Scientist: The target is a YbaK/EbsC family protein from Gammaproteobacteria: RQAATQEMTLVDTPNAKTIAELVEQFNLPIEKTVKTLLVKAVEDSASPLVALLVRGDHELNEVKAEKLPQVASPLTFATEEEIRALVNAGPGSLGPVNMPVPVIIDRTVAVMSDFAAGANIDGKHYFGINWDRYVATPEVADIRNVVAGDPSPDGKGTLLIKRGIEVGHIFQ

The starting nanobody, numbered sequentially along the chain, is: EVQLVESGGGVVQPGGSLRLSCVASRIDISFHLMAWYRQTPGNQRDWLATINSGGYTAYADSVKGRFTVSRDNAKNTVYLQMNSLRPEDTALYYCRDFGEGYWGQGTLVTVSS

Predicted complex (target, then binder):
Amino acid sequence: RQAATQEMTLVDTPNAKTIAELVEQFNLPIEKTVKTLLVKAVEDSASPLVALLVRGDHELNEVKAEKLPQVASPLTFATEEEIRALVNAGPGSLGPVNMPVPVIIDRTVAVMSDFAAGANIDGKHYFGINWDRYVATPEVADIRNVVAGDPSPDGKGTLLIKRGIEVGHIFQ
Amino acid sequence: EVQLVESGGGVVQPGGSLRLSCVASRIDISFHLMAWYRQTPGNQRDWLATINSGGYTAYADSVKGRFTVSRDNAKNTVYLQMNSLRPEDTALYYCRDFGEGYWGQGTLVTVSS
């Protein structure tokens, strides 16, 4: 994990609900943003929802996420009403700091420092978030889609991504 | 008006203890992330400790094991227990609210023999 270089700040973001808006309006590197997706937890969980975090330019892999023991099968995204009932904030303002439901983060998120995410307060974000300073490092898993340039599973090449379809890896 | 008011600062000898309080008025901090900072002249405010609404705490390496942050939501108050104080702990100590972004006015701690 990279060393923290920034102090966390609470930033008003009334007009930024998407990663693209956040990046554009605040000149953030997209790889320093984190998005939070709430899904239904398994029936015997103490919480009805689980928060899944991926880097802002990545996509959740629903098949990988569904295999997590905390996540209900089939994977079902929480509605805005369900989110607001537990977090008291809506989609677009969600993040790991002071999140009242269990959190699981992608391996790429676990190594981030000085990152931005929703503050769990409507229209607000924290910039400069660091693990084990403002929020404990949560459970880590592999939950994102591959991207072009990722190592192949055998470590001997790189992946190609055909538009709209994840192909796993390229045998070379 | 919203206020965070720190108190409990003073002069102590090295090895001594102090307990700081931060009382919030006209804002309910029960569900907010709260933190303590300190500042020496000419320097930026340094993060010391964080406490969230669920009881998670974290500490800067320089104070870990010596300082303890706690909260009493019924009193709308956050505390910083400071033990084994050292001359380098001399600073103005601030409470910070991460829910709406308020700072307190600070309370001075002087550790001097």

Colleague: All structures and binding outcomes here are computed predictions, not measurements.

Scientist: What happens with leucine in place of the binder's Phe98, in CDR3?

Colleague: Phe98 rests against the target's Met8 and Tyr126, and its backbone hydrogen-bonds to Tyr126. Predicted binding is much weaker, with no reliable pose. This design may depend on the broad aromatic ring, which stays.

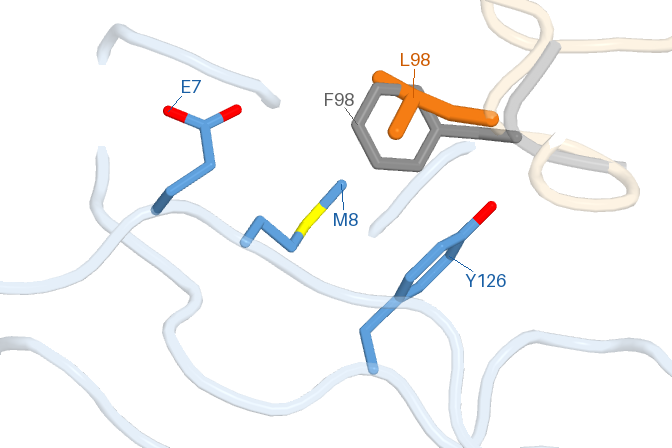
Leucine in place of Phe98 near target Glu7, Met8 and Tyr126, with old side chains gray, new ones orange and target residues blue. Only one of the repeated predictions is pictured each time, with dashes for its possible hydrogen bonds; only those that persist from model to model count as bonds in the text.

Scientist: And tyrosine in place of Ala58, in CDR2?

Colleague: Ala58 touches the target's Arg133. Predicted affinity rises, making this the incumbent. The pose shifts, and Tyr58 spreads across target Asp132, Tyr134, Val135 and Ala136, probably covering surface that alanine cannot reach. The binder's Tyr37 switches its hydrogen bond from target Glu7 to Tyr134.

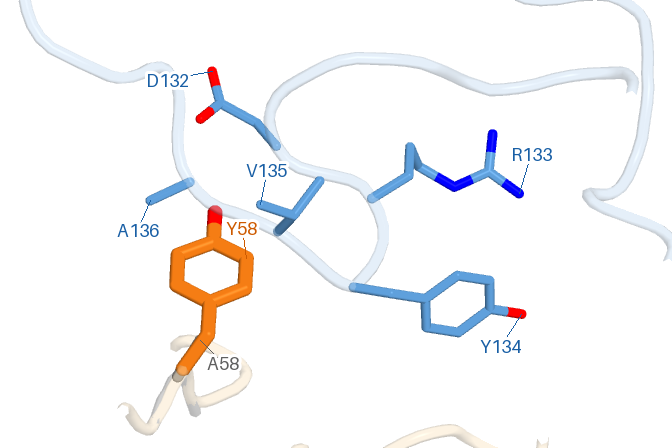
Tyrosine in place of Ala58 beside target residues Asp132 to Ala136.

Scientist: What about isoleucine in place of Phe31, with serine in place of both Gly54 and Tyr58?

Colleague: Phe31, in CDR1, contacts target Asn88 and bonds through its backbone to Asn98. Gly54 grazes target Pro100, and Tyr58 covers the patch just described. The variant is far less likely to bind, by the model, and has no dependable pose. Losing aromatic rings could matter, but the mutations cannot be separated.

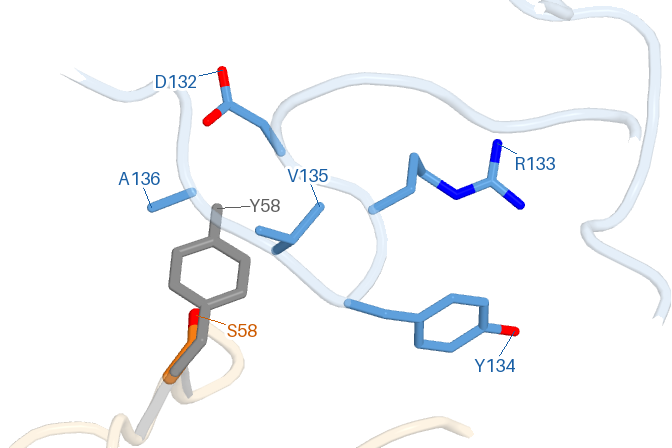
Serine in place of Tyr58, overlaid on the earlier pose beside target Asp132 to Ala136.

Scientist: Valine in place of Thr50, in CDR2?

Colleague: Thr50 only brushes the target's Tyr134. This design is predicted to bind better and becomes the incumbent. Val50 now sits against Tyr134, while the binder's Tyr58 gives up that contact. Swapping a hydroxyl for a methyl probably suits the aromatic neighbor without adding bulk.

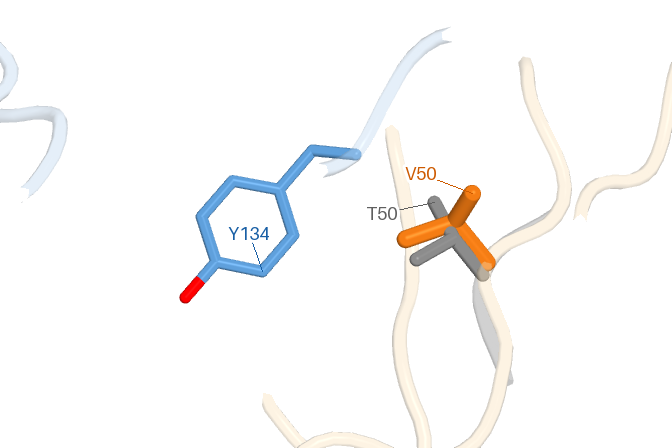
Valine in place of Thr50 beside target Tyr134.

Scientist: How does tyrosine in place of Phe98 fare?

Colleague: Phe98 now lies against target Met8, Tyr126 and Tyr134, keeping its backbone bond. Predicted affinity falls sharply, and no credible pose emerges. The extra hydroxyl may be crowded or buried without a partner.

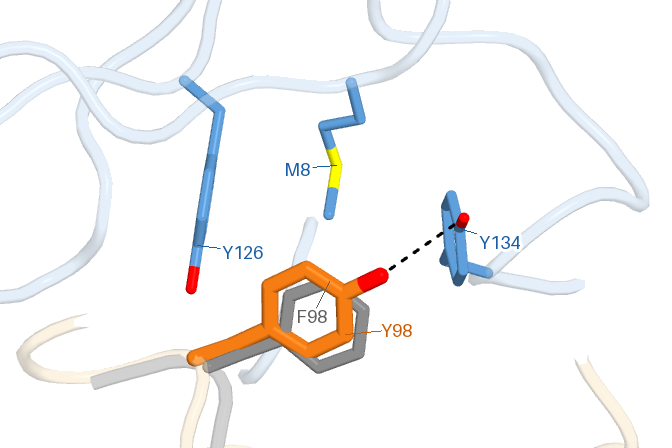
Tyrosine in place of Phe98 among target Met8, Tyr126 and Tyr134.

Scientist: Valine in place of Leu33, in CDR1?

Colleague: Leu33 leans on the target's Asn98 and makes a backbone hydrogen bond to it. Predicted binding is far weaker, with the pose unresolved. Shorter and branched nearer the backbone, valine may fit Asn98 poorly.

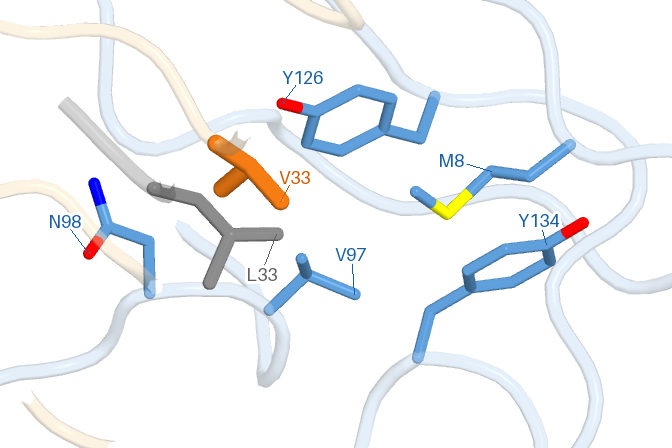
Valine in place of Leu33 near target Val97, Asn98 and Tyr134.

Scientist: Suppose we combine tyrosine in place of Phe31, leucine in place of Phe98 and asparagine in place of Gly101?

Colleague: Phe31 meets target Asn88 and Asn98, Phe98 meets Met8, Tyr126 and Tyr134, and Gly101 has no steady partner. The combination is more likely to bind, by the model, and takes over as incumbent. Tyr31 preserves the old contacts, Leu98 retains Tyr134 and the backbone bond to Tyr126, and Asn101 grazes target Leu10. These contacts don't explain the gain or single out a mutation. Leucine's earlier setback evidently depends on context.

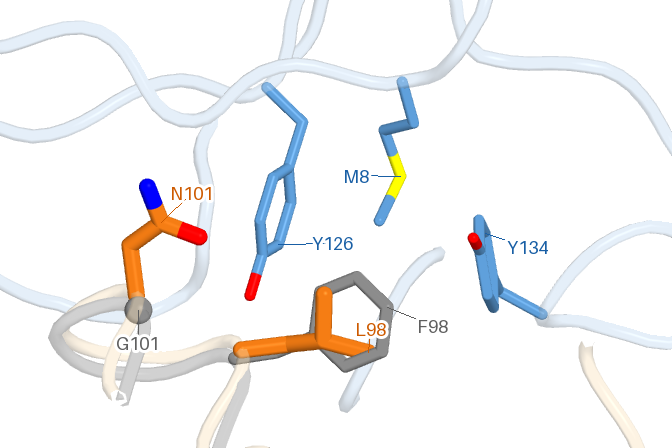
Leucine in place of Phe98 and asparagine in place of Gly101, with target Met8, Tyr126 and Tyr134.

Scientist: Next, serine in place of Asn52, valine in place of Arg96 and aspartate in place of Asn101?

Colleague: Asn52, in CDR2, touches target Asn98 and hydrogen-bonds to Met99's backbone. In CDR3, Arg96 and Asn101 skim target Tyr134 and Leu10, respectively. The variant is predicted to bind much worse. Ser52 lacks the Met99 bond, Val96 has no steady contact, and the binder's Leu33 loses its bond to Asn98. The missing bonds may matter, though no mutation is isolated.

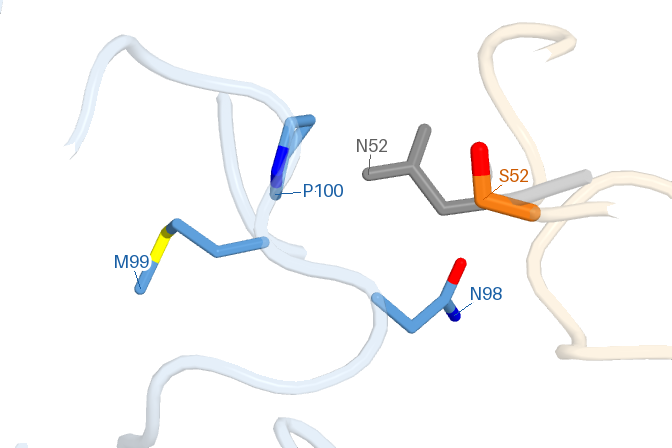
Serine in place of Asn52 beside target Asn98, Met99 and Pro100.

Scientist: Arginine in place of Tyr58?

Colleague: Tyr58 hydrogen-bonds to target Asp132 and covers it, Val135 and Ala136. Predicted affinity drops steeply. Arg58 bonds to Asp132's backbone and touches Arg133 but leaves Val135 and Ala136, while the binder's Leu33 loses Asn98. A flexible, charged chain probably substitutes poorly for a ring on that partly nonpolar patch.

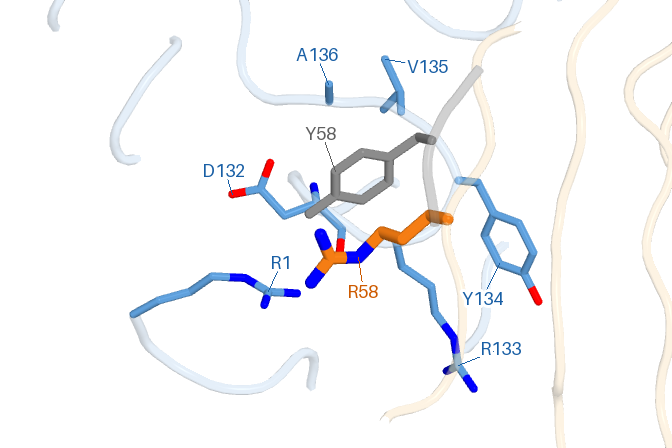
Arginine in place of Tyr58 near target Asp132 to Ala136.

Scientist: And arginine in place of His32, in CDR1?

Colleague: His32 lightly touches target Asn98 and Ile121. Predicted binding weakens greatly. Arg32 grazes only Asn98, the binder's Leu33 loses its backbone bond, and its Tyr56 leaves target Val101. The longer side chain may unsettle the loop.

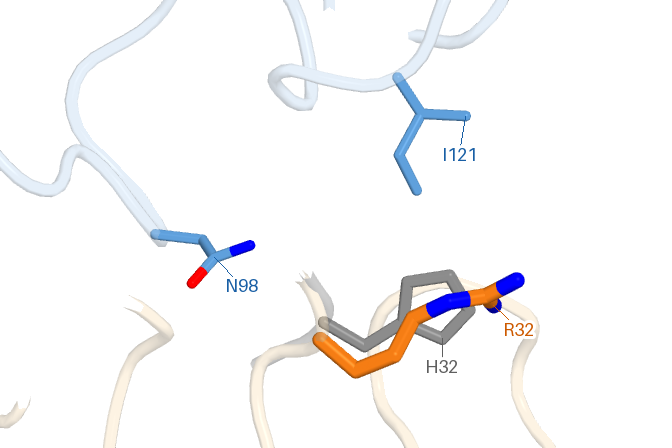
Arginine in place of His32 near target Asn98 and Ile121.

Scientist: What of threonine in place of Ser53, isoleucine in place of Leu98 and tyrosine in place of Glu100?

Colleague: Ser53, in CDR2, bonds to target Asn98 through backbone and side chain. Leu98 holds target Tyr126 and Tyr134, and Glu100, in CDR3, forms a salt bridge with target Lys124. By the model, binding is far less likely. Thr53 loses the side-chain bond, Ile98 loses the Tyr126 bond, and Tyr100 trades the salt bridge for contact with target Ile121. Any of these polar losses could contribute.

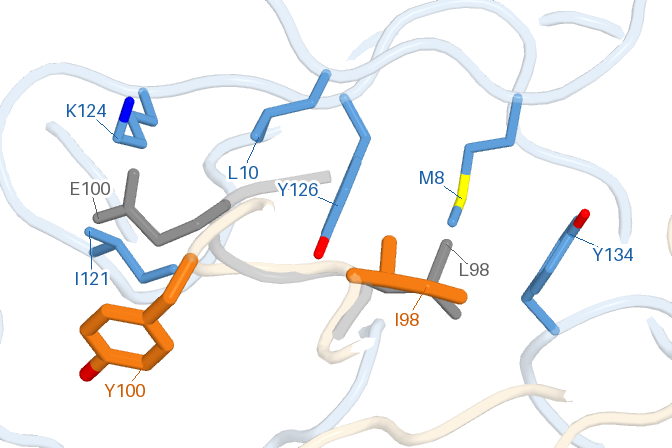
Isoleucine in place of Leu98 and tyrosine in place of Glu100, near target Ile121, Lys124, Tyr126 and Tyr134.

Scientist: Threonine in place of Asn52, alone?

Colleague: Asn52 touches target Asn98 and bonds to Met99's backbone. Predicted affinity falls a long way. Thr52 keeps the touch but not the bond, and the binder's Leu33 again loses its own bond. Like serine, threonine seems too short to replace the amide.

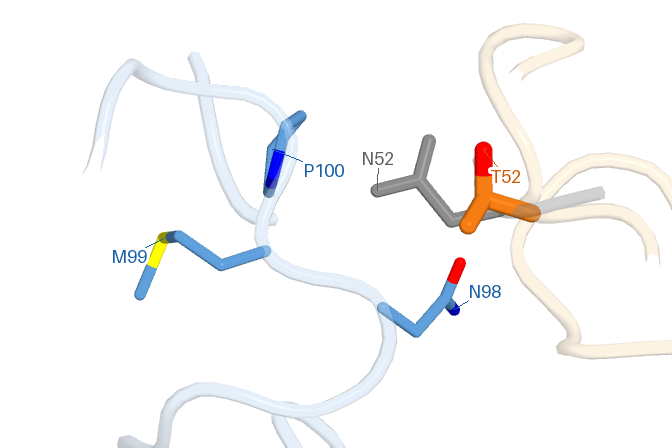
Threonine in place of Asn52 beside target Asn98, Met99 and Pro100.

Scientist: How about lysine in place of Ser53, arginine in place of Tyr58 and glutamate in place of Gly99?

Colleague: Ser53 bonds to target Asn98, and Tyr58 to Asp132. Gly99, in CDR3, skims target Leu10, Ile121, Lys124 and Tyr126. This one is predicted to bind far worse, without a trustworthy pose. Arg58 is already unfavorable alone, so the other mutations' effects are unclear.

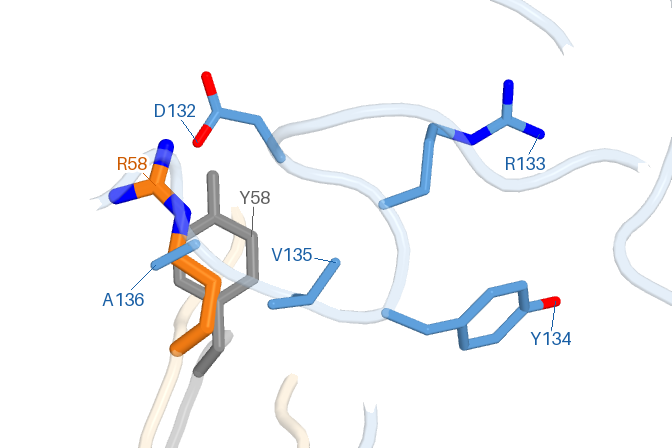
Arginine in place of Tyr58 beside target Asp132 to Ala136.

Scientist: What does alanine in place of Tyr58 do now?

Colleague: Tyr58 spans target Asp132, Val135 and Ala136. Predicted binding is much weaker. Ala58 merely brushes target Arg133, and the binder's Tyr31 and Leu33 lose contacts with Asn88 and Asn98. The ring probably helps position the whole nanobody.

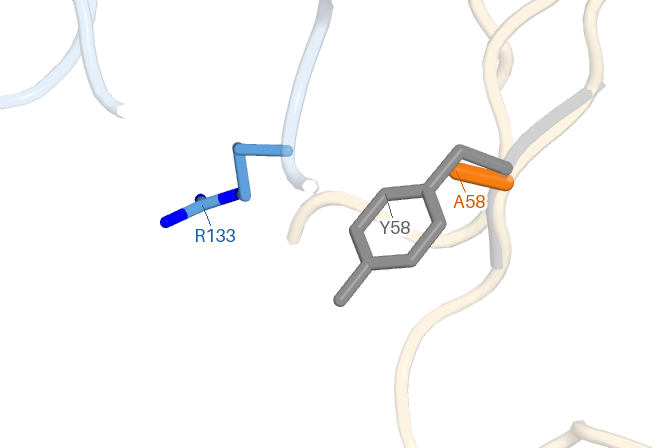
Alanine in place of Tyr58 near target Arg133, with the old binder overlaid on the new pose.

Scientist: Tyrosine in place of Gly99?

Colleague: Gly99 lies close to target Leu10, Ile121, Lys124 and Tyr126. The variant is much less likely to bind, by the model, which finds no convincing pose. There may be no room for a ring, or the loop may need glycine's flexibility.

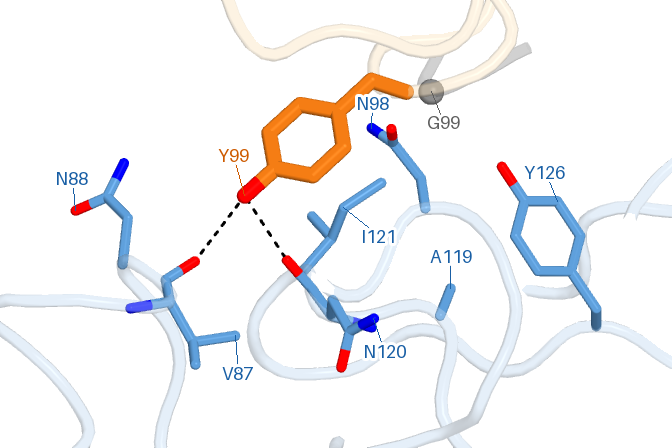
Tyrosine in place of Gly99 near target Asn98, Ile121 and Tyr126.

Scientist: And threonine in place of Val50, glutamate in place of Asn52 and serine in place of Tyr58?

Colleague: Those residues engage target Tyr134, Asn98 and Met99, and the Asp132 patch, respectively. Predicted affinity plunges, and the pose is uncertain. Each position is sensitive in single-mutation trials, so all may contribute.

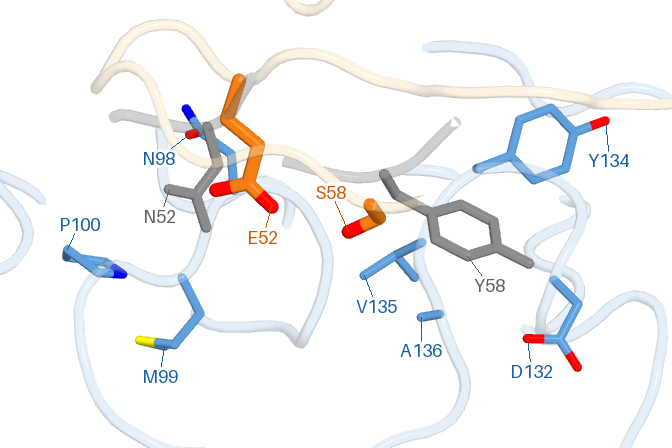
Serine in place of Tyr58 and glutamate in place of Asn52, near target Asn98, Met99, Asp132 and Val135.

Scientist: Glycine in place of Ser53?

Colleague: Ser53 holds target Asn98 by backbone and hydroxyl. The design is predicted to bind much worse. Gly53 keeps the backbone bond, but the binder's Leu33 and Asn52 lose their bonds to Asn98 and Met99. The hydroxyl likely steadies this network.

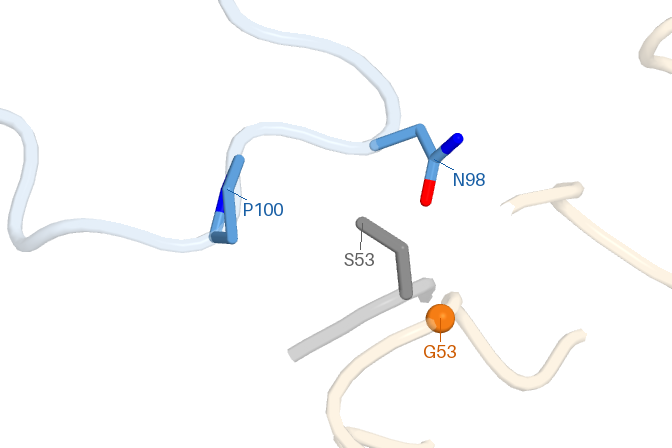
Glycine in place of Ser53 beside target Asn98 and Pro100.

Scientist: Isoleucine in place of Val50?

Colleague: Val50 nestles against target Tyr134. Predicted binding is far weaker. Ile50 keeps that contact and the binder's Arg96 gains a salt bridge with target Glu7, but its Leu33 and Asn52 lose their hydrogen bonds. The extra carbon may nudge the binder out of alignment.

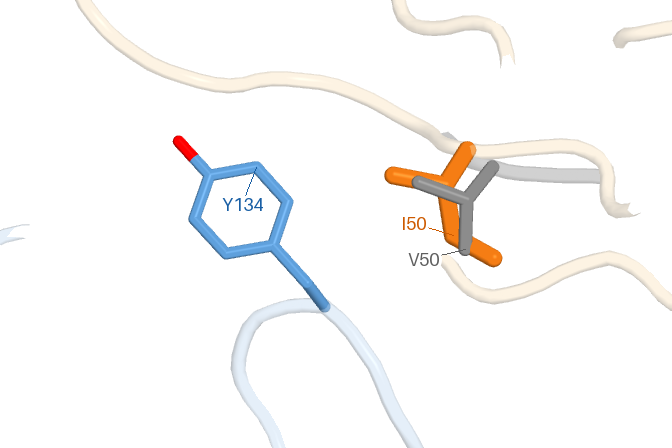
Isoleucine in place of Val50 beside target Tyr134.

Scientist: Which design is best overall?

Colleague: The incumbent carrying Tyr31, Val50, Tyr58, Leu98 and Asn101 has a confidently modeled interface and is predicted to bind far better than the start: EVQLVESGGGVVQPGGSLRLSCVASRIDISYHLMAWYRQTPGNQRDWLAVINSGGYTYYADSVKGRFTVSRDNAKNTVYLQMNSLRPEDTALYYCRDLGENYWGQGTLVTVSS

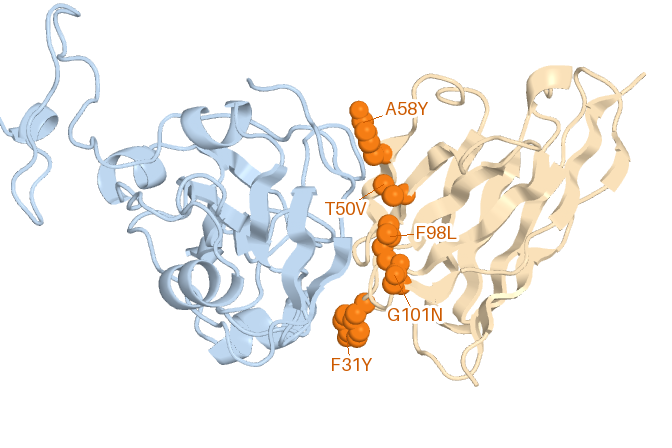
The final complex, target pale blue and binder pale orange, with changed side chains as orange spheres.

Scientist: So what does this target want from a binder?

Colleague: The predictions favor hydrogen bonds around target Asn98 and Met99, from the binder's Asn52 amide, Ser53 hydroxyl, and backbone at Tyr31, Leu33 and Ser53. They favor surrounding target Tyr134 with the binder's framework Tyr37 and Trp47, a compact nonpolar Val50, and Leu98, whose backbone also holds target Tyr126. Binder position 58 wants tyrosine across target Asp132, Val135 and Ala136. The binder's Glu100 pairs with target Lys124, though its contribution is never isolated.

They disfavor shorter side chains at binder positions 33, 52 and 53, extra bulk at 32, 50 and 99, tyrosine at 98, and losing the ring at 58. New contacts elsewhere do not appear to compensate for disturbing the bonds around target Asn98.